# Editing a nanobody against a putative pterin-4-alpha-carbinolamine dehydratase

A protein surface that mixes greasy side chains, charged groups and exposed backbone poses a chemical problem. A binder gains by covering nonpolar atoms, but pays for every polar group it takes from water and leaves without a partner. Here the surface was a set of strands and an adjoining loop on a putative pterin-4-alpha-carbinolamine dehydratase from Flavobacteriia, and the binder was a 125-residue nanobody. All structures and outcomes below were computed, and none was checked by experiment.

Target sequence: MEKLTEVQIAEKLKALPHWTFADGYLVSTFQFNDFKECFSAMSRIAFECESHGHHPDWSNRYNRLLIKLITHDAKGVTQKDFDLAGSIEECMISKG

Starting nanobody: QVQLVESGGGSVQAGGSLRLSCAASGKTEDIIEMGWFRQAPGKEREGVAALIVGFGVTYYADSVKGRFTVSLDNAKNTVYLQMNSLKPEDTALYYCAAAKRPVNLASWNRKADYWGQGTQVTVSA

This is the structural model for those sequences.
């Protein structure tokens, strides 16, 4: 999987309005009602990660989840990161 | 509801510095991103800098990177924009914005949930 250029990343981000590119990562944050809902969301996301064979650098603080995506083997953002970001967004929409 | 009030604008010579403040009030616990945007006469509004509340992640437009710093004082619910090495091209009306989800600077167009009224920055040659 090849590292995307910044121009390519900017174009693909048009489809992901709540994600941005910062410090070499694709980044977003989610807020939930409480820790239980945040952890439940993390569990659902974990299943998506296993399905994709691709995993985030992420941090959770109470009801907030910071997600950072990168493809380490490519030393940058690739289509794998965008595919996973899309699945994460769909996962959050279907759960409501 | 959230209200945003900017302050700290003014006139300065090129090479100078200004610090903008944006005080947030109201139901601020839902805000996860705050940022600064600007609009120069005859130009479209553009993103300048933003930060994700609580995680220390910041973003900057290429044109201001290395010169501007965005920061947050959680105790005061106030976001700051420190502007150094100012250029005449930085002259604009500067707006504070806040969002319930991160807003891509390039995809700016309707994703911020709250906006301030703006504070003018004028940089003389």
């Amino acid at each position: 999987m090849e590292k995307l250029t910044e121009v390519q990343i900017a174009e693909k981000l048009k489809a992901l309005p709540h994600w941005t590119f910062a410090d070499g990562y694709l980044v977003s944050t989610f807020q939930f009602n409480d820790f239980k809902e945040c952890f439940s969301a993390m569990s659902r996301i974990a299943f998506e990660c296993e399905s994709h064979g691709h995993h985030p650098d992420w941090s959770n603080r109470y009801n907030r989840l910071l997600i950072k995506l990168i493809t380490h083997d490519a030393k940058g953002v690739t289509q794998k990161d965008f595919d996973l970001a899309g699945s994460i967004e769909e996962c959050m929409i279907s759960k409501g | 509801q959230v209200q945003l009030v900017e302050s700290g604008g003014g006139s300065v010579q090129a090479g100078g510095s200004l610090r903008l403040s944006c005080a947030a009030s109201g139901k601020t616990e839902d805000i996860i991103e705050m940022g600064w945007f600007r609009q120069a006469p005859g130009k479209e509004r553009e993103g300048v800098a933003a930060l994700i509340v609580g995680f220390g992640v910041t973003y900057y437009a290429d044109s201001v990177k290395g010169r501007f710093t965005v920061s947050l004082d959680n105790a005061k619910n106030t976001v700051y924009l420190q502007m150094n090495s100012l250029k005449p091209e930085d002259t604009a009306l500067y707006y504070c914005a806040a969002a319930k989800r991160p807003v891509n600077l390039a995809s700016w167009n309707r994703k911020a949930d709250y906006w301030g009224q703006g504070t003018q920055v004028t940089v003389s040659a």

Numbering runs sequentially along each chain and follows no antibody scheme. Edits always refer to the nanobody, whose three binding loops are CDR1, CDR2 and CDR3. At the outset, CDR1 and CDR2 lay against the target's strands, while CDR3 reached the loop around target Pro17 and His18. Each variant was built on the running best and compared with it.

## 1. Ile52Leu/Tyr59Glu

Ile52Leu/Tyr59Glu, in CDR2, was predicted to impair binding. Ile52 had rested against target Thr29, which leucine only grazed. Tyr59 had covered target Thr20 and Ala22, whereas glutamate offered a hydrogen bond to Thr20. That bond may have been poor compensation for the lost packing, though the two edits could not be judged separately.

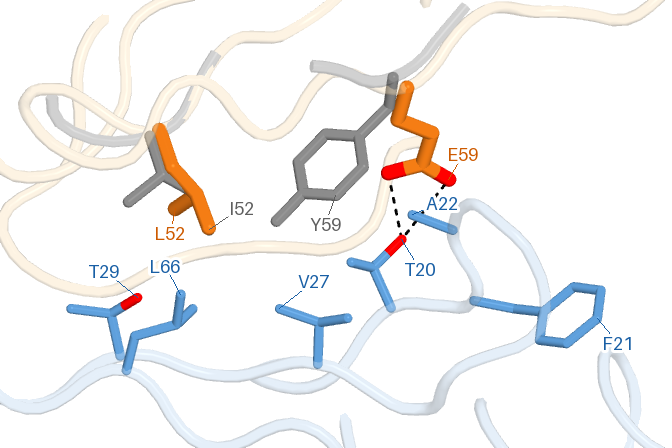
Ile52Leu/Tyr59Glu near target Thr20, Ala22 and Thr29, with old side chains in gray, new ones in orange and target residues in blue. Dashes in these pictures mark polar contacts in a single prediction; the description keeps to bonds found in a majority of the models.

## 2. Ile31Tyr/Phe55Ser

Ile31Tyr/Phe55Ser brought a predicted loss. In CDR1, Ile31 had made a backbone hydrogen bond to target Arg64. In CDR2, Phe55 had lain against target Thr29, Ser59, Arg61, Arg64, Leu65 and Leu66. The variant could not be placed reliably on the target, so its contacts were unknown, but removing so well-surrounded a ring was a plausible cause.

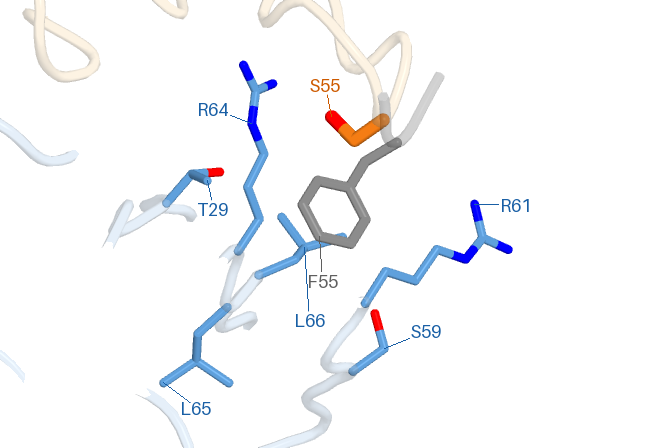
Phe55Ser with target Thr29, Ser59, Arg61, Arg64, Leu65 and Leu66.

## 3. Arg101Lys

Arg101Lys, in CDR3, was predicted to diminish binding. The arginine had packed against target His18 and Phe30, hydrogen-bonded to Ser28 and the Thr29 backbone, and formed a salt bridge with Glu89. With lysine, no dependable binding arrangement emerged. Positive charge alone seemed insufficient, perhaps because lysine lacks arginine's flat tip and its multiple hydrogen-bond donors.

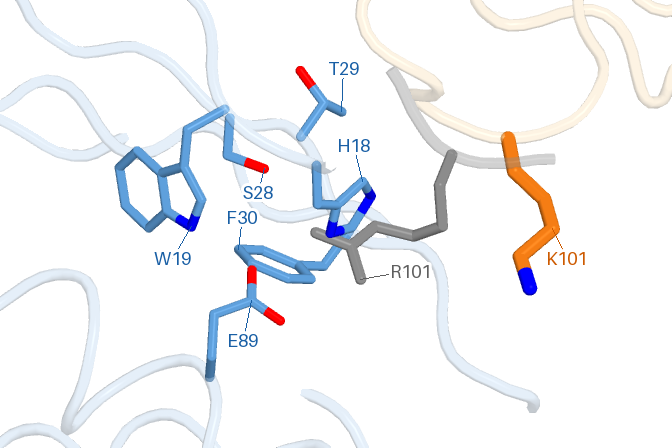
Arg101Lys with target His18, Ser28, Thr29, Phe30 and Glu89.

## 4. Ile31Tyr/Tyr59Ser

Ile31Tyr/Tyr59Ser left predicted binding about the same, and neither edit was kept. Tyr31 preserved the bond to target Arg64, as a backbone interaction can when the side chain changes. Ser59 of the nanobody merely brushed target Thr20. Unless the effects cancelled, both positions were tolerant, which pointed to Phe55Ser as the trouble in variant 2.

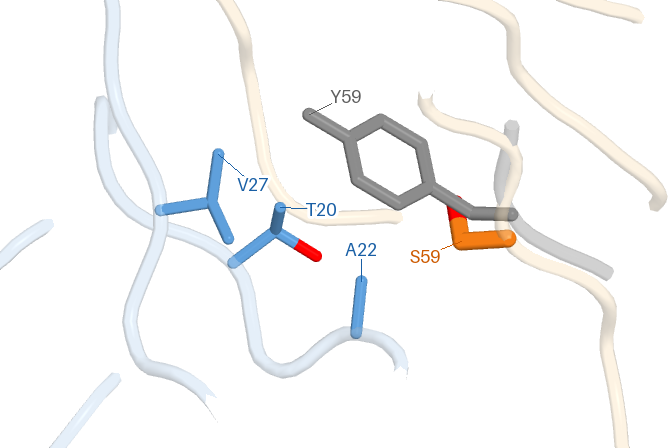
Tyr59Ser beside target Thr20, Ala22 and Val27.

## 5. Pro102Met/Ser107Thr

Pro102Met/Ser107Thr, in CDR3, was predicted to improve binding and became the running best. Met102 kept proline's backbone bond to target His18 and its packing on Ser28 and Thr29, while also reaching Thr20 and Val27. Ser107 had skimmed target Pro17, and threonine leaned on target Lys14.

The added packing from either edit may have outweighed what disappeared: the hydrogen bonds from nanobody Arg101 to target Ser28 and Thr29, and the contact of nanobody Phe55 with Thr29.

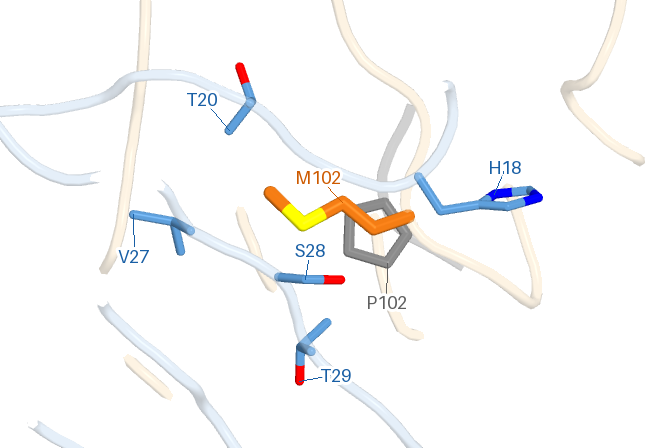
Pro102Met with target His18, Thr20, Val27, Ser28 and Thr29.

## 6. Phe55Ser

Phe55Ser on its own caused a large predicted loss. The ring had still been nestled among target Ser59, Arg61, Arg64, Leu65 and Leu66, and without it the complex could not be modelled convincingly. Arginine side chains have long nonpolar stems, so even a charged patch can welcome a ring. Serine was presumably too small and polar to cover this one.

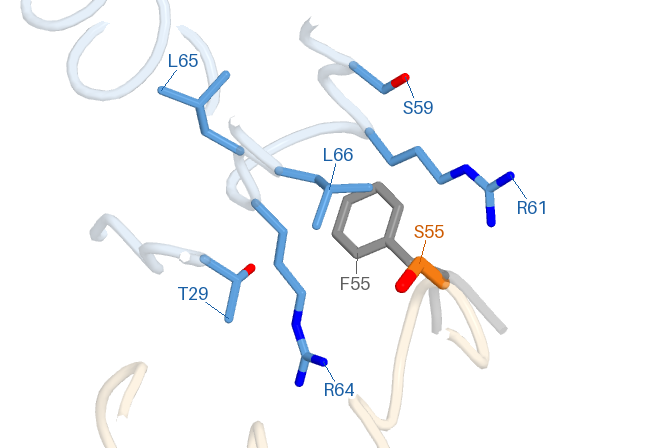
Phe55Ser near target Arg61, Arg64 and Leu66, with the variant laid onto the earlier design's pose.

## 7. Arg101Tyr

Arg101Tyr was predicted to impair binding. Arginine had retained its packing on target His18 and Phe30 and its salt bridge to Glu89, whereas tyrosine found no lasting partner. Nanobody Val57 also lost touch with target Leu66. A bulky ring apparently could not stand in for a long, flexible cation.

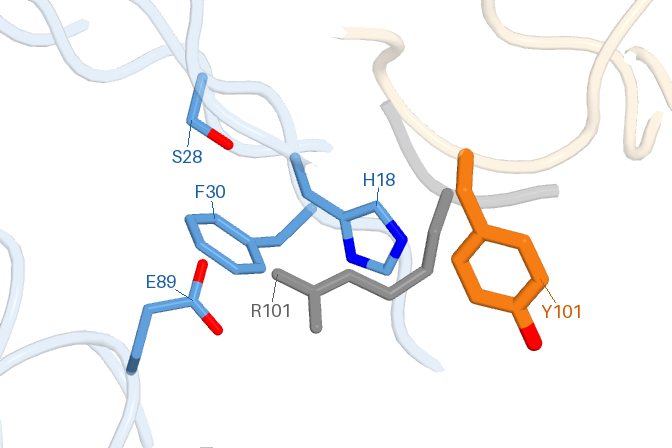
Arg101Tyr with target His18, Ser28, Phe30 and Glu89.

## 8. Arg101Ser

Arg101Ser also gave a predicted loss. Serine made only glancing contact with target His18 and none with Phe30 or Glu89. With lysine, tyrosine and serine all falling short, the position seemed to need arginine's particular combination of reach, shape and charge.

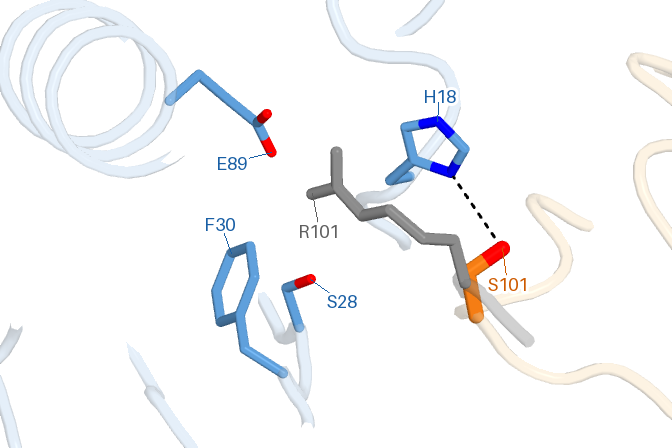
Arg101Ser with target His18, Ser28, Phe30 and Glu89.

## 9. Ile52Met/Val103Met

Ile52Met/Val103Met was predicted to diminish binding. Met52 extended isoleucine's contact with target Thr29 to Val27 and Leu66, but nanobody Val57 lost its own contact with Leu66. In CDR3, position 103 swapped a faint touch on target Pro17 for one on Thr20. The contacts did not clearly explain the result, a reminder that touching more residues need not mean fitting better.

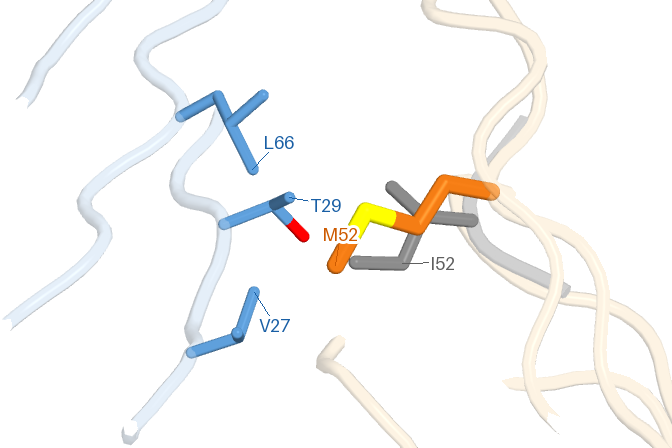
Ile52Met with target Val27, Thr29 and Leu66.

## 10. Phe55Leu/Tyr59Ile

Phe55Leu/Tyr59Ile produced a large predicted loss. Ile59 packed on target Thr20 as tyrosine had, but of the ring's former partners, Leu55 kept only target Leu66. Neighboring CDR2 contacts went too, including the backbone bond from nanobody Gly54 to target Arg61. The leucine was the likelier culprit, suggesting that the ring helped seat the whole loop.

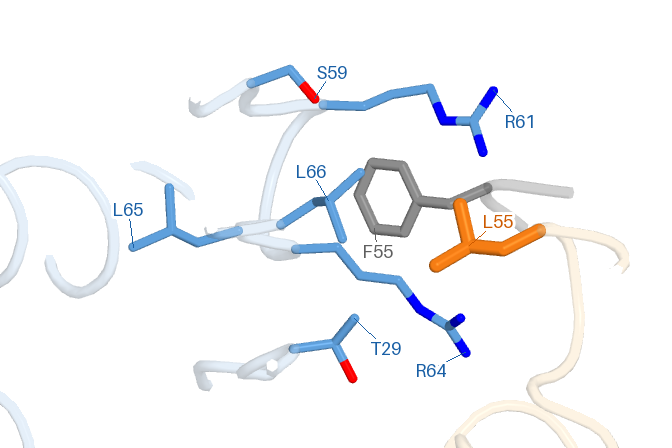
Phe55Leu with target Ser59, Arg61, Arg64, Leu65 and Leu66.

## 11. Val103Tyr

Val103Tyr was predicted to boost binding and was carried forward. Valine had hardly reached target Pro17, whereas tyrosine packed against target His18, a natural partner for an aromatic ring. Nanobody Arg101 gained a hydrogen bond to His18, and nanobody Thr107 settled on Pro17 and bonded to its backbone. Although Met102 let go of target Val27, CDR3 appeared to sit more snugly on the target's loop.

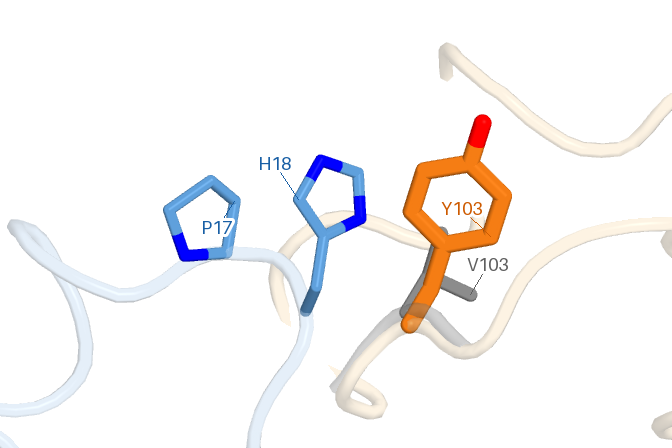
Val103Tyr beside target Pro17 and His18.

## 12. Thr107Ala/Lys111Tyr

Thr107Ala/Lys111Tyr, in CDR3, yielded a predicted gain, and both edits joined the running best. Ala107 still packed on target Pro17 but gave up threonine's hydrogen bond. Neither lysine nor tyrosine at 111 held a stable target contact at this stage.

Elsewhere, nanobody Asn104 gained packing on Pro17, and nanobody Asp30 formed a backbone bond to target Gln31. The benefit may have been indirect and could not be assigned to either edit.

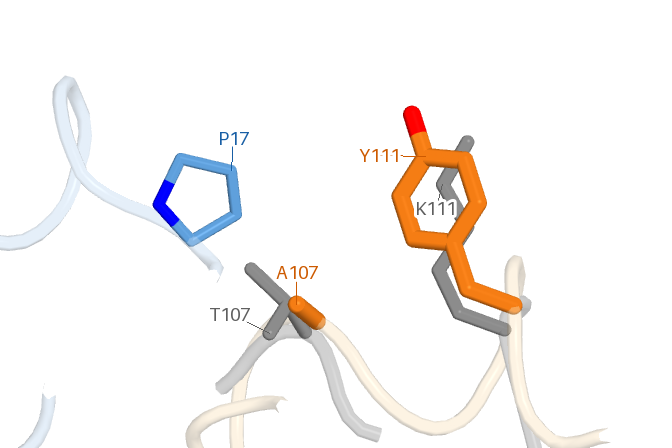
Thr107Ala/Lys111Tyr near target Pro17.

## 13. Phe55Arg

Phe55Arg was predicted to impair binding severely. In place of the ring's broad contact with the target's strands, there was no trustworthy bound arrangement at all. Arginine is large, but it would bring positive charge next to target Arg61 and Arg64 while removing nonpolar surface, a likely double penalty.

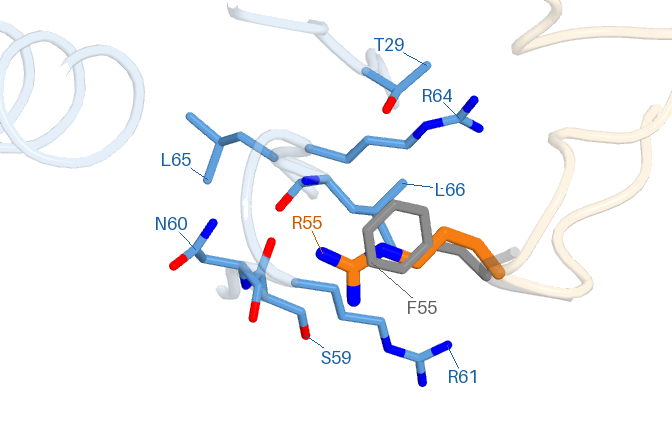
Phe55Arg near target Arg61, Arg64 and Leu66, with the variant laid onto the earlier design's pose.

## 14. Met102Asn/Tyr111Lys

Met102Asn/Tyr111Lys led to a large predicted loss. Asn102 stayed against target Ser28 and Thr29 but lost methionine's packing on His18 and Thr20, along with the backbone bond to His18. Position 111 remained without a steady partner. The contacts implicated the shorter, polar asparagine, though restoring lysine may also have undone part of the gain in variant 12.

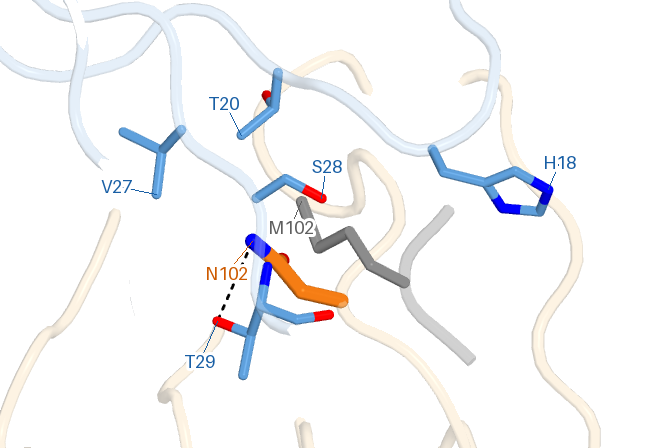
Met102Asn with target His18, Thr20, Val27, Ser28 and Thr29.

## 15. Asn104Phe

Asn104Phe, in CDR3, was predicted to diminish binding sharply. Asparagine had hydrogen-bonded to the backbone of target Leu16 and Trp19, shared a backbone-to-backbone bond with Pro17, and packed on Pro17 and Thr20. Phenylalanine kept only the Thr20 contact. Exposed backbone needs polar partners, which a small amide can supply and a phenyl ring cannot.

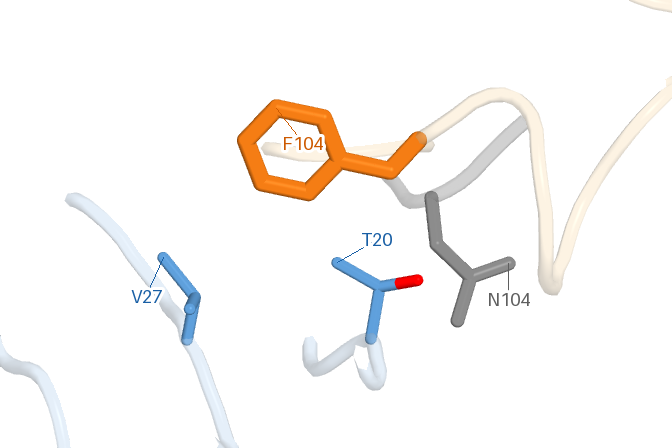
Asn104Phe near target Thr20 and Val27, with the old binder laid onto the new pose.

## 16. Ile31Val/Asn104Gly

For Ile31Val/Asn104Gly, the predicted loss was again large. Val31 maintained the backbone bond to target Arg64, but Gly104 lost asparagine's hydrogen bonds and only skirted target Pro17, Trp19 and Thr20. Since position 31 had already accepted tyrosine, glycine was the probable cause. Bulk alone therefore seemed not to explain variant 15, as both replacements lacked the amide.

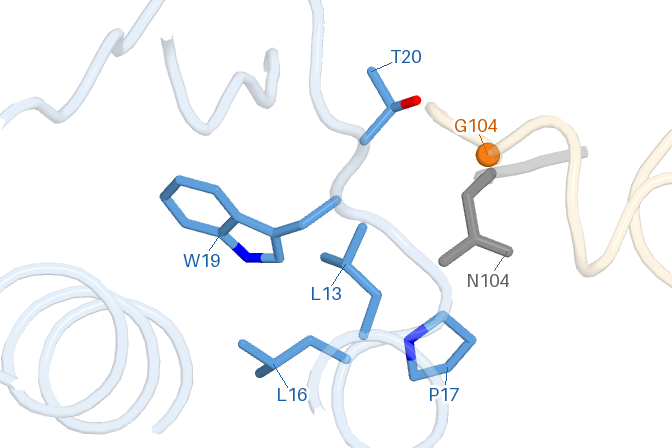
Asn104Gly with target Leu16, Pro17, Trp19 and Thr20.

## 17. Ile32Leu/Tyr103Gln

Ile32Leu/Tyr103Gln was predicted to impair binding. In CDR1, Leu32 kept isoleucine's contacts with target Thr29, Gln31 and Arg64 and added Phe30. Gln103 gave up tyrosine's packing on target His18 for light contact along the loop. Nanobody Tyr111 now met target Pro17 and His18, apparently without making up the difference. The result fitted a role for the ring at 103, although the leucine may have contributed.

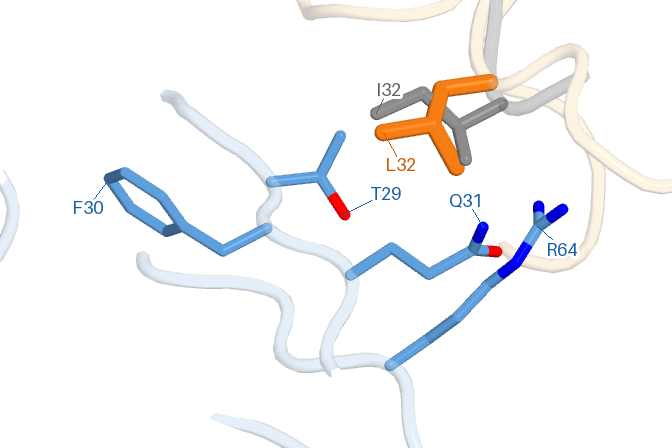
Ile32Leu with target Thr29, Phe30, Gln31 and Arg64.

## 18. Phe55Met

Phe55Met resulted in a predicted loss. Methionine held on to target Arg64 and Leu66 but missed Ser59, Arg61 and Leu65. The setback was milder than with serine or arginine alone, suggesting that a flexible nonpolar chain could fill part of the space, though less well than a broad, flat ring.

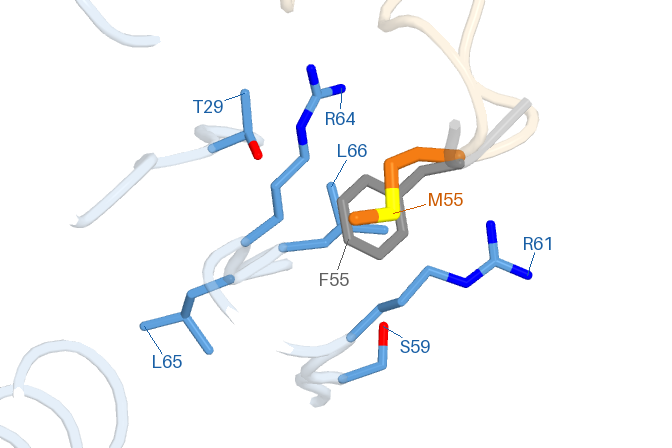
Phe55Met with target Ser59, Arg61, Arg64, Leu65 and Leu66.

## 19. Glu33Leu

Glu33Leu, in CDR1, was predicted to improve binding and was kept. Neither side chain made a persistent target contact, and neighboring Ile32 actually lost its packing on target Thr29. The contacts did not account for the gain. Removing a charge or altering the nanobody's own packing might have helped, but that remained conjecture.

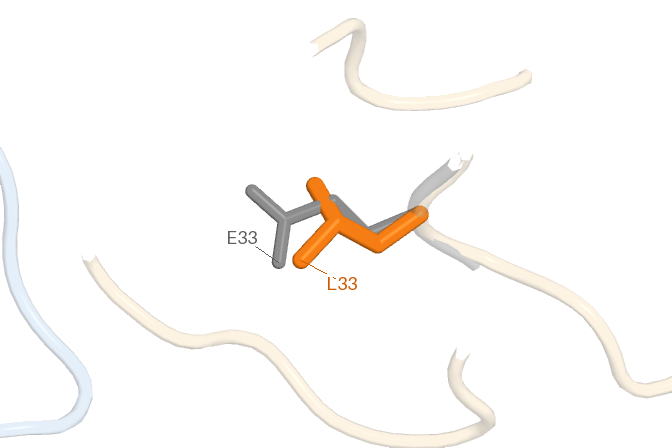
Glu33Leu, with no target residue close enough to be drawn.

## What the predictions favor at this site

Variant 19 was the best design overall, carrying Glu33Leu, Pro102Met, Val103Tyr, Ser107Ala and Lys111Tyr. Its interface was modelled with confidence, and its predicted binding was far better than that of the starting nanobody.

Final nanobody: QVQLVESGGGSVQAGGSLRLSCAASGKTEDIILMGWFRQAPGKEREGVAALIVGFGVTYYADSVKGRFTVSLDNAKNTVYLQMNSLKPEDTALYYCAAAKRMYNLAAWNRYADYWGQGTQVTVSA

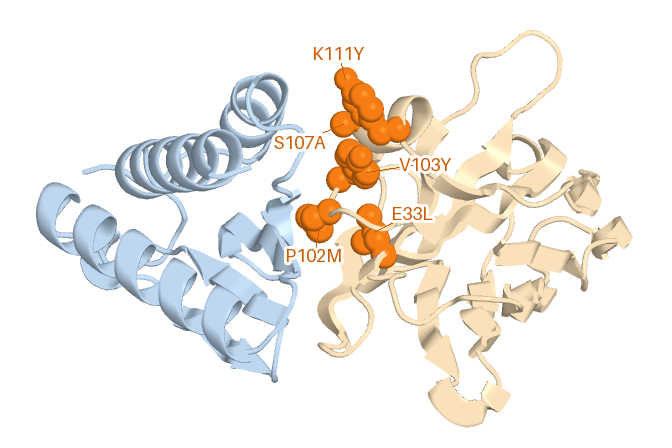
The final complex, with the target in pale blue, the nanobody in pale orange and side chains that differ from the start as orange spheres.

On the target's strands, the predictions favored phenylalanine at nanobody position 55, spread across target Arg61, Arg64 and Leu66. Around it, backbone bonds from CDR1 and CDR2 engaged target Gln31, Arg61 and Arg64. Positions 31 and 59 appeared more forgiving.

On the target's loop, they favored asparagine at nanobody position 104 to pair with exposed backbone, an aromatic ring at 103 against target His18, and a long nonpolar side chain at 102 spanning His18 to Thr29. Arginine beat every replacement tried at 101, although the final model retained its packing on His18 without the salt bridge. Leu33, and Ala107 together with Tyr111, were favored for less evident reasons.

The changes to avoid were shrinking or charging the ring at 55, removing the amide at 104, replacing Arg101 and, probably, putting polar amides at 102 or 103. In these models, the target wanted nonpolar cover over its side chains and precise hydrogen-bond partners for its backbone.